# Side-chain changes in a minibinder for an archaeal exosome protein

The binding site on this exosome protein from Candidatus Woesearchaeota poses a mixed chemical problem. Its strands and loops place aromatic and aliphatic side chains among charged ones, so a binder has to cover nonpolar surface while leaving the charges paired or solvated.

Target sequence: MTKKKLANKVWVSVFAEEADNPEGVESCLRSFLPENIKEEEIRLEKRTAKGFNDTPIHVFELELEKDRQINPFLEKLSSMLTSQQKELLLRQADNRLDEDLKFFMRLDKAKLLKEGKAWITDSGDCFHIKVSLAVFPKKTEGAIKLLNDIFGLNHVEA

Starting minibinder, 86 residues: MKELVKKIIEAVKGDESLSQEQKQKAVSLLRRGLELAEIIEEMSGGYPAKDKKEIYSKAAVKVMDELGDKGKEAQRLARELKAAAQ

The two are predicted to dock like this:
């Protein structure tokens, strides 16, 4: 039986300066995927931008387009968050959705890299997560219902 | 704030008191700010807005440092950008 389709695409993006250990940041991004995903199936984009002090800023972006990548990612993400953090995301749902019903959230960079801990932040020193929700028809109520499927308690009806 | 950055660029380009080197560096700093702000918009959809504000504030400070005591109109606009970014 096929799991419910939650999203059409997920992006996980992060800036890494040399002090952030860019190889470790890249490894962290790759760790969101289950081990059975082959290296050649992983879409990780790398760019370099120039900071204001002429230092390079690495920009990494992991793109998930297939359900067998997306669903385990969302499940892992939800399992790493506390109930209080998930309640926060759901309370803020209207403010985290754009007009295309993409959902946005941020995880503290240092806590994830050093402790393996998912911690919601408003800081720009973060992993950016963008989710194109698989809502049809494109209405905010449906998007919020999908977010409840991802982050809600198993016993709670939307 | 994006429009204000563009105004600063035009003020820098048109200021005869600035050396070519100052103009090139100031414009480069402002264009880096625009690029970084665009990347953040792509990643975050503008939520929350403070990251773009921080980028523009840093660009404003760097431009003011580059111009020193010259480029009065560009400096005035950069101070306006910094204030708007807070």
């Amino acid at each position: 039986m096929t799991k419910k389709k939650l999203a059409n695409k997920v992006w996980v993006s992060v800036f890494a300066e040399e002090a952030d250990n860019p190889e470790g940041v890249e490894s962290c991004l790759r760790s969101f995927l289950p081990e059975n995903i082959k290296e050649e199936e992983i879409r990780l984009e790398k760019r370099t931008a120039k900071g204001f002090n002429d230092t390079p800023i690495h920009v990494f972006e992991l793109e998930l387009e297939k359900d067998r990548q997306i669903n385990p990612f969302l499940e892992k993400l939800s399992s790493m968050l506390t109930s209080q953090q998930k309640e926060l995301l759901l309370r803020q749902a209207d403010n985290r959705l754009d007009e295309d019903l993409k959902f946005f959230m941020r995880l503290d960079k240092a806590k994830l890299l050093k402790e393996g801990k998912a911690w919601i932040t408003d800081s720009g020193d973060c992993f950016h997560i963008k989710v194109s929700l698989a809502v049809f028809p494109k209405k905010t109520e449906g998007a919020i219902k999908l977010l409840n499927d991802i982050f809600g308690l198993n016993h709670v009806e939307a | 704030m994006k429009e204000l950055v563009k105004k600063i660029i035009e003020a820098v380009k048109g200021d005869e008191s600035l050396s070519q080197e100052q103009k090139q560096k100031a414009v480069s700093l402002l264009r880096r700010g625009l690029e970084l702000a665009e990347i953040i918009e792509e990643m975050s959809g503008g939520y929350p807005a403070k990251d773009k504000k921080e980028i523009y504030s840093k660009a404003a400070v760097k431009v003011m440092d580059e111009l020193g005591d010259k480029g009065k109109e560009a400096q005035r606009l950069a101070r306006e950008l910094k204030a708007a970014a807070q």

All structures and outcomes described here were computed, and none was measured. In the starting model, binder helix 2 crossed the target's strands around F15, helix 3 reached target R106, and both helices met target loop residue F52. Each variant was compared with the baseline, the best design up to that point. Residues belong to the binder unless identified as the target's.

## 1. L36Y and A59Y

L36 in helix 2 lay against target F52 and I57, and A59 in helix 3 met the same phenylalanine. With tyrosine at both positions, the variant ranked far worse than the starting design. No reliable complex was modelled. Two bulky rings may have crowded target F52, although their effects could not be separated.

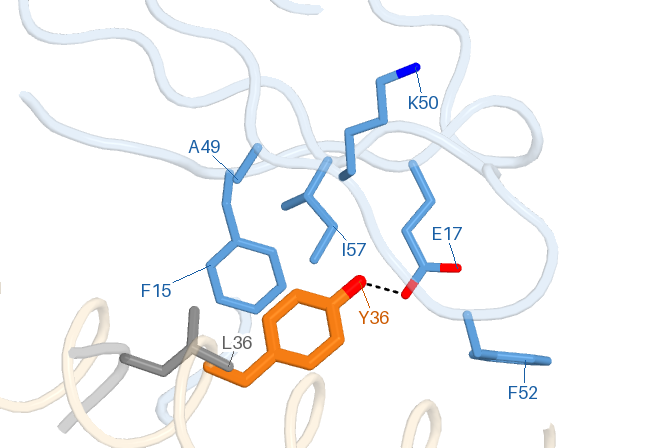
L36Y near target F15, F52 and I57, with the old side chain in gray, the new one in orange and target residues in blue. Only one of the repeated predictions is pictured each time, with dashes for its possible hydrogen bonds; a bond that most other predictions lack is treated as absent in the text.

## 2. G46P and Y47L

Loop residue G46 had no steady target contact. Y47, in helix 3, touched target N95 and R96 and made a backbone hydrogen bond to target R106. The pair of changes was predicted to stabilize the complex, and both entered the baseline.

P46 rested on target R96, L97, D98 and F104, and L47 on target R96, F104 and R106. S44 gained a hydrogen bond to target R106, although some contacts elsewhere were lost. Proline may have stiffened the loop while both residues covered target F104, but neither change was tested alone.

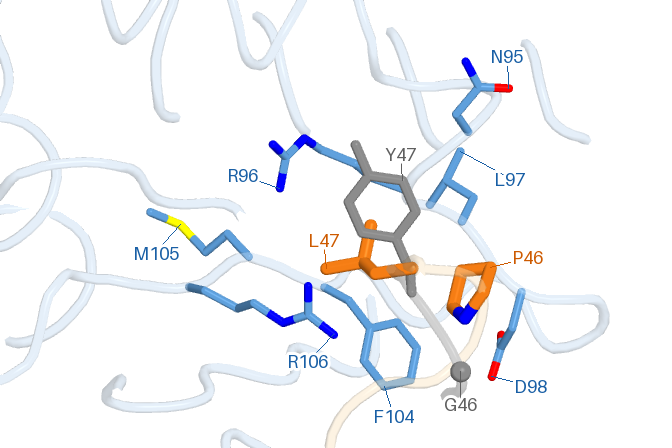
G46P and Y47L beside target R96, L97, D98, F104 and R106.

## 3. M43H and K62Y

M43 in helix 2 contacted target S13, F15 and H128, while K62 in helix 3 lay along target F52 and hydrogen-bonded to target N53. The variant ranked worse.

H43 kept its neighbours and added hydrogen bonds to target S13 and H128, but Y62 lost the bond to target N53. L29, L36 and I39 also lost nonpolar contacts, which may have outweighed the polar gains.

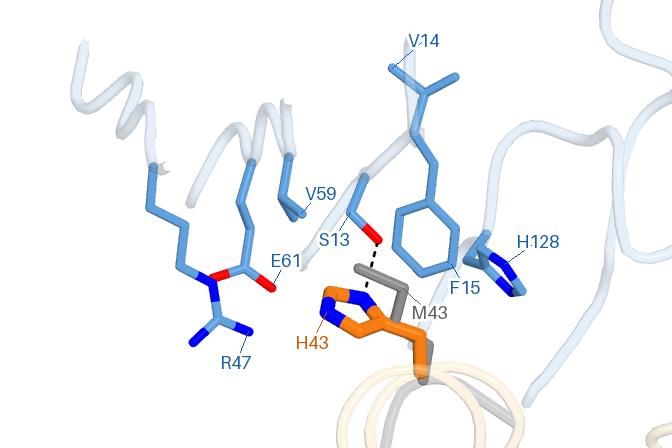
M43H among target S13, F15 and H128.

## 4. R32Q and M43K

R32 in helix 2 formed a salt bridge with target D54, hydrogen-bonded to the backbone of target G51 and lay against target K50 despite their like charges. M43 sat on target S13, F15 and H128. Together, the changes were predicted to weaken binding.

Q32 touched target K50 and F52 and offered target D54 only a hydrogen bond. K43 left target F15 and paired with target E61, close to the positive target R47. Losing arginine's polar interactions was a plausible cost, though this variant alone could not establish that.

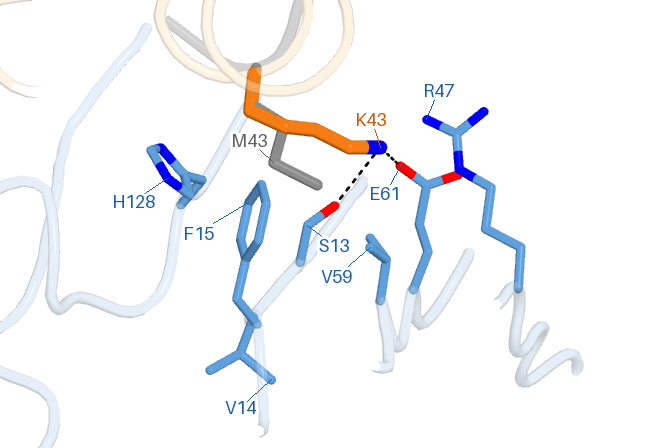
M43K with target F15, R47, E61 and H128.

## 5. A49N and A59L

Both alanines lay in helix 3, where A49 grazed target R106 and A59 touched target F52. This combination ranked worse than the baseline. N49 and L59 kept the same partners, so the contacts did not explain the result. A branched leucine may have fitted poorly, or asparagine may have made the helix less favorable.

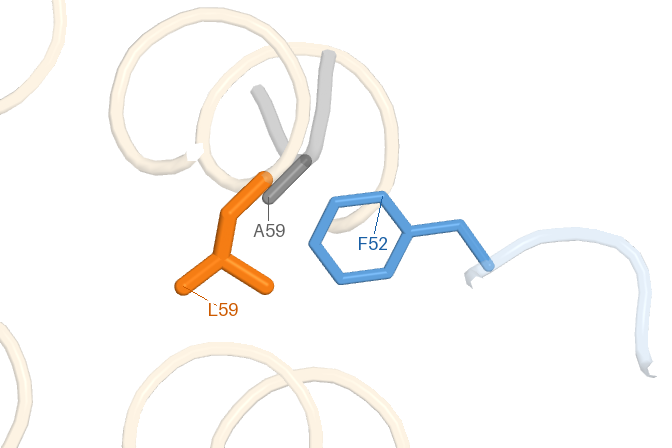
A59L next to target F52.

## 6. G33F and S44M

In helix 2, G33 made only marginal contact with target F52, and S44 hydrogen-bonded to target R106. The changes were predicted to be severely damaging, and the binder could not be placed with confidence. Methionine cannot replace serine's hydroxyl, and a ring at position 33 may have crowded the target loop. Either could have contributed.

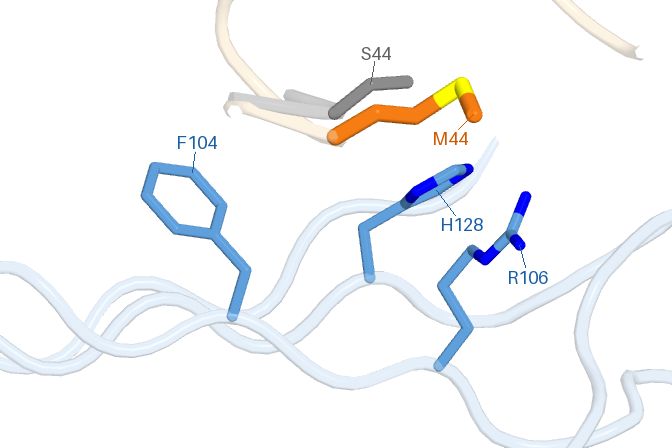
S44M near target F104, R106 and H128.

## 7. M43K

This variant changed only M43, the neighbour of target S13, F15 and H128. Lysine was predicted to be tolerated, ranking about level with the baseline, which was retained.

K43 again exchanged contact with target F15 for a salt bridge to target E61, near target R47. The gain and the costs apparently balanced, pointing to R32Q as the liability in variant 4.

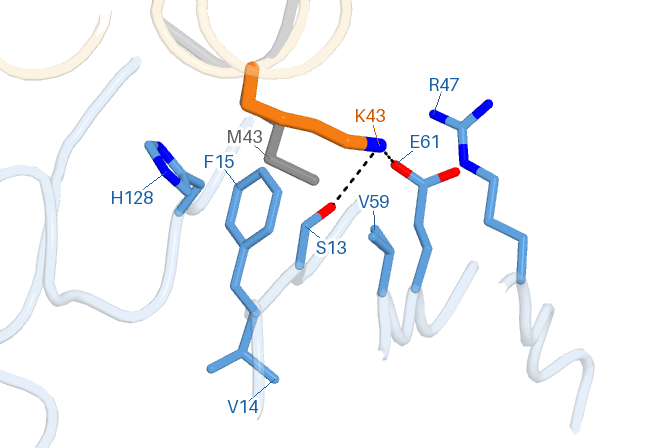
M43K alongside target S13, F15, R47 and E61.

## 8. R32Q

Here the sole change was at R32, which engaged target K50, G51 and D54. Glutamine was predicted to destabilize the complex.

Q32 lay against target K50 and F52 without the salt bridge or backbone hydrogen bond, and K62 lost its bond to target N53. Arginine's reach and charge thus appeared to be worth more than any repulsion from target K50.

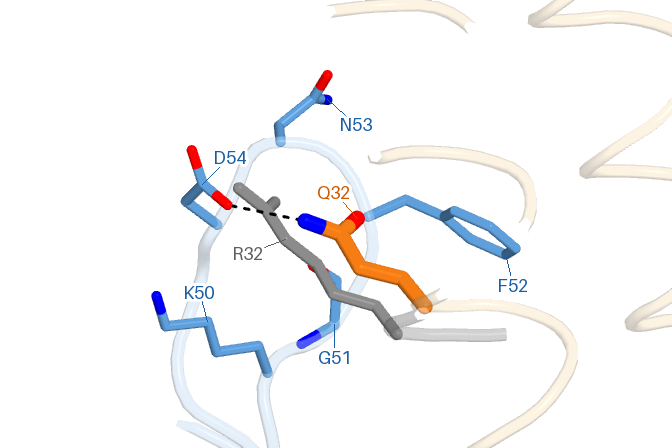
R32Q beside target K50, G51, F52 and D54.

## 9. L29D and K62Y

L29 in helix 2 and K62 in helix 3 both flanked target F52, with K62 also hydrogen-bonded to target N53. The variant ranked far worse.

D29 and Y62 preserved those contacts, while I39 lost touch with target V59. A likely cost was stripping water from a carboxylate placed against an aromatic ring, although a contribution from K62Y could not be excluded.

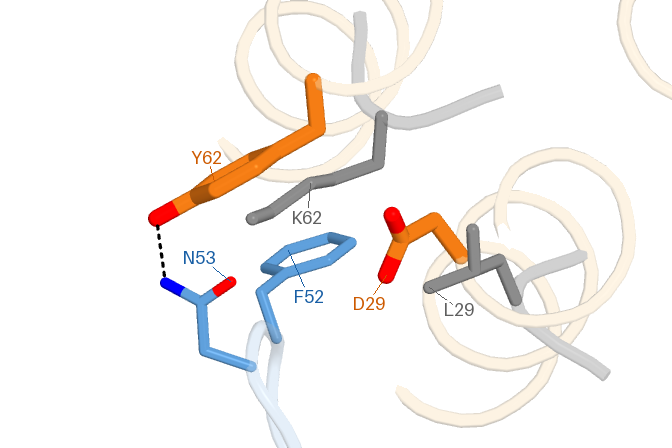
L29D and K62Y around target F52 and N53.

## 10. A11V and M43K

A11 in helix 1 had no persistent contact with the target, whereas M43 met target S13, F15 and H128. Predicted binding was essentially unchanged, and neither change was kept. V11 stayed off the interface and K43 again paired with target E61, consistent with the even trade seen for lysine alone.

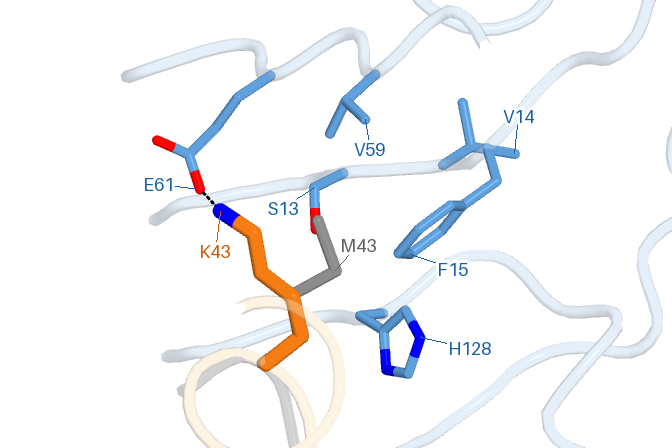
M43K near target S13, E61 and H128.

## 11. I39F

I39 in helix 2 sat against target strand residues F15, R47 and V59. Phenylalanine was predicted to weaken binding. F39 touched the same residues, so no lost contact accounted for the decline. The compact aliphatic side chain may simply have matched this surface better than a larger, flat ring.

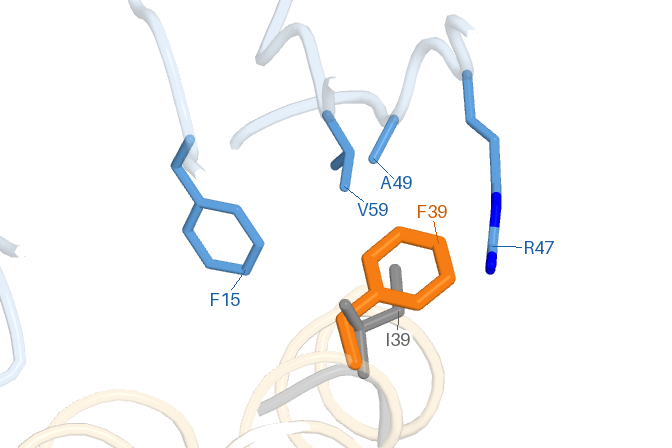
I39F facing target F15, R47 and V59.

## 12. K6E

K6 in helix 1 had no regular partner on the target. Reversing its charge left the ranking about the same, and the baseline stood. E6 found no partner either, suggesting that charge this far from the interface mattered little.

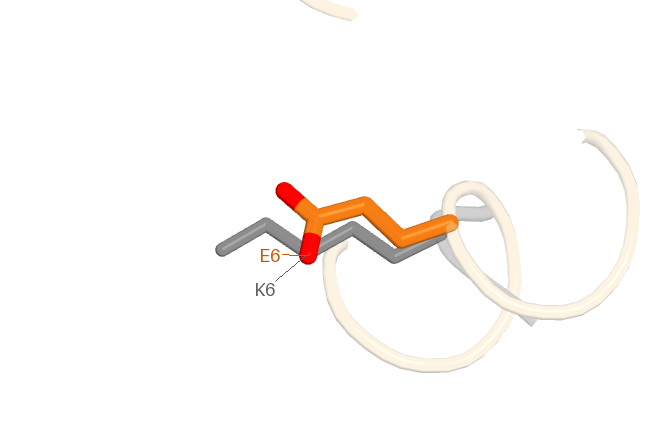
K6E, with no target residue near enough to be drawn.

## 13. R32E and G33W

R32 contacted target K50, G51 and D54, and the adjacent G33 only brushed target F52. Replacing both was predicted to destabilize the complex greatly.

E32 met target A49 and K50 and had no salt bridge to target D54. W33 contacted target F52, but L29, A59 and K62 all lost that ring. Tryptophan may have displaced these residues, compounding the loss of arginine.

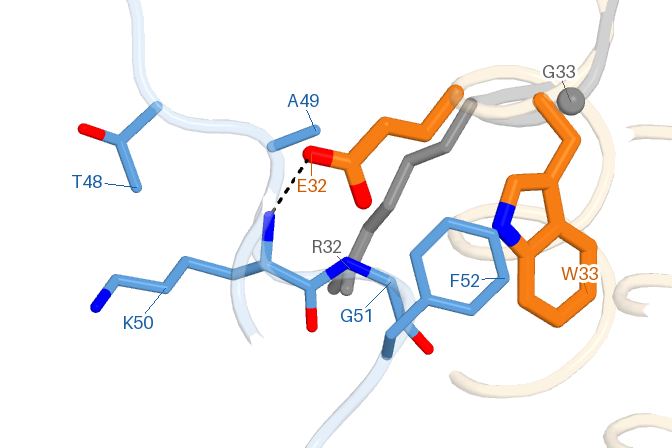
R32E and G33W near target A49, K50 and F52, with the old binder laid onto the new pose.

## 14. A59W

The methyl group of A59 rested on target F52. With tryptophan in its place, the design ranked worse. W59 reached target G51 as well as F52, but L29 separated from target F52 and L36 from target I57. The rigid indole probably made room for itself at the expense of helix 2 packing.

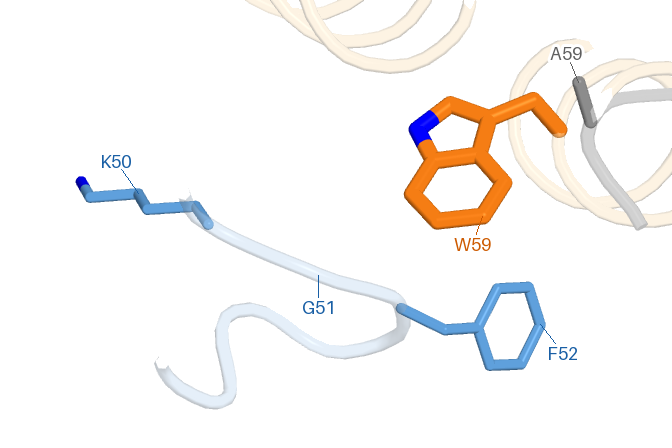
A59W beside target K50, G51 and F52.

## 15. G45F and D51Y

Loop residue G45 lightly touched target F104, and D51 in helix 3 lay against target G124. This variant ranked far worse and yielded no dependable binding geometry. The loop may have needed glycine's flexibility, or the rings may have lacked room, but no contacts were available to decide.

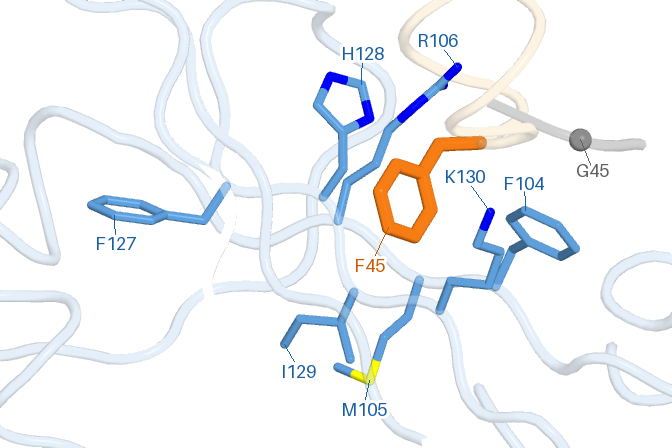
G45F near target F104, R106 and H128, with the variant laid onto the earlier design's pose.

## 16. A59M

A59, next to target F52, was changed to methionine. The change was predicted to be tolerated, with no clear gain, and was not carried forward. M59 kept the contact without disturbing others. Size alone therefore seemed not to be the limit here, as a flexible, unbranched chain may adapt where tryptophan cannot.

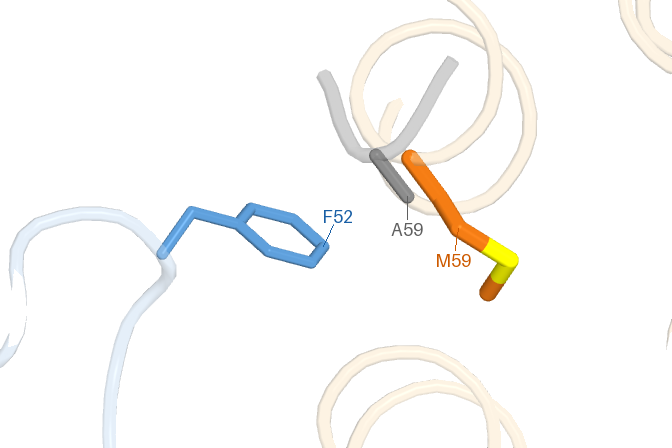
A59M against target F52.

## 17. S44W

S44, at the end of helix 2, hydrogen-bonded to target R106. Tryptophan was predicted to be damaging.

W44 hydrogen-bonded to target S13 instead and spread over target F15, R106, G124, C126 and H128. Meanwhile M43 shifted off target H128, and P46 lost target R96 and D98. The broader coverage apparently did not repay the disruption to its neighbours.

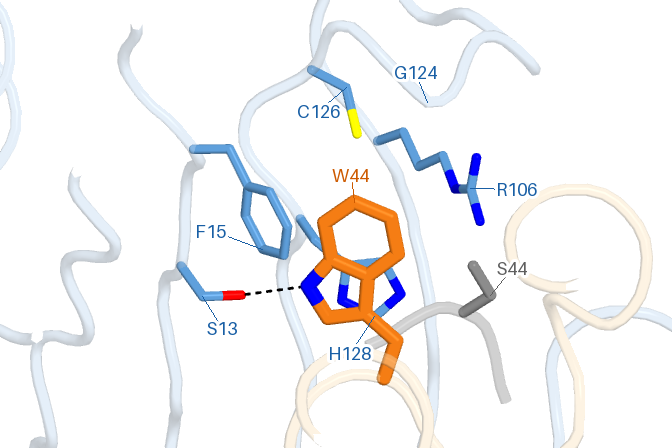
S44W among target S13, F15, R106 and H128.

## 18. P48A

P48, early in helix 3, made a backbone hydrogen bond to target R106. Alanine was predicted to be advantageous and joined the baseline.

A48 itself scarcely reached target R106. However, L36 regained target F52, I40 met target H128, and E42 recovered a backbone hydrogen bond to target K130, while P46, L47 and D51 gave up some packing. Removing the proline ring may have let the helices settle more favorably.

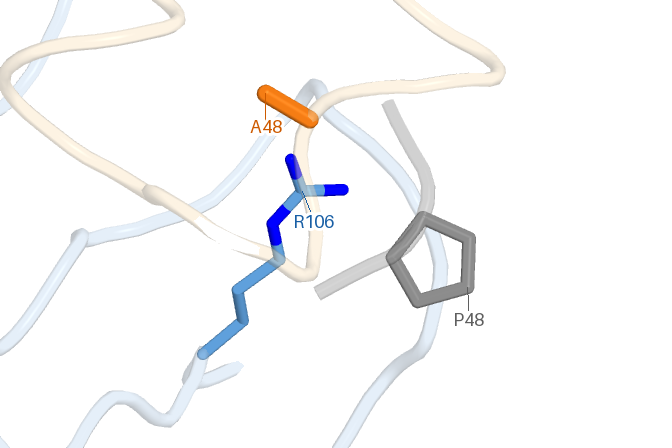
P48A near target R106, with the old binder laid onto the new pose.

## The final design and the target's preferences

The best design was variant 18, carrying G46P, Y47L and P48A. It ranked far better than the start, and its interface was predicted with confidence.

Final sequence: MKELVKKIIEAVKGDESLSQEQKQKAVSLLRRGLELAEIIEEMSGPLAAKDKKEIYSKAAVKVMDELGDKGKEAQRLARELKAAAQ

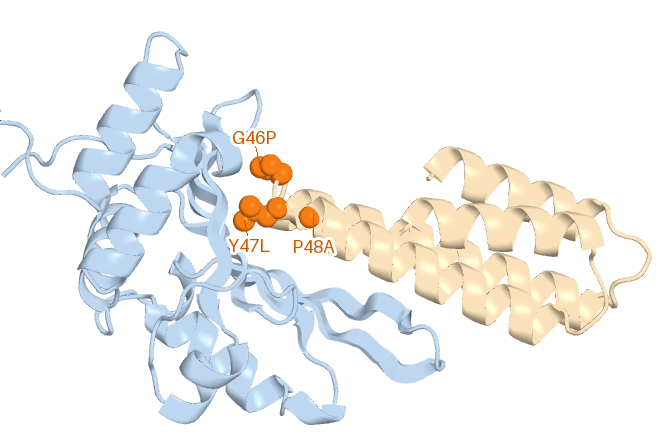
The whole final complex, with the target in pale blue, the binder in pale orange and the side chains changed by G46P, Y47L and P48A as orange spheres.

The predictions favor surrounding target F52 with aliphatic surface from L29, L36, I55, A59 and the stems of K58 and K62. Long, positive side chains suit the polar part of that target loop: K25 and R32 paired with target D54, and K62 hydrogen-bonded to target N53. Of these charged residues, only R32 was tested alone.

Across the target's strands, the models favor nonpolar I39, I40 and M43 around target F15, bordered by acidic E42 at target R47 and small, polar S44 at target R106. Near target F104, they favor proline and leucine together at positions 46 and 47, followed by alanine at 48, with D51 pairing with target R106. Lysine at 43, methionine at 59 and the helix 1 changes were tolerated without benefit.

The predictions argue against replacing R32 or placing large aromatic residues at positions 39, 44 and 59. Aspartate at 29 and rings at 33, 36, 45, 51 and 62 are also suspect, though these appeared only in paired changes. Overall, the models favor side chains that preserve their neighbours' packing over those that merely touch more of the target.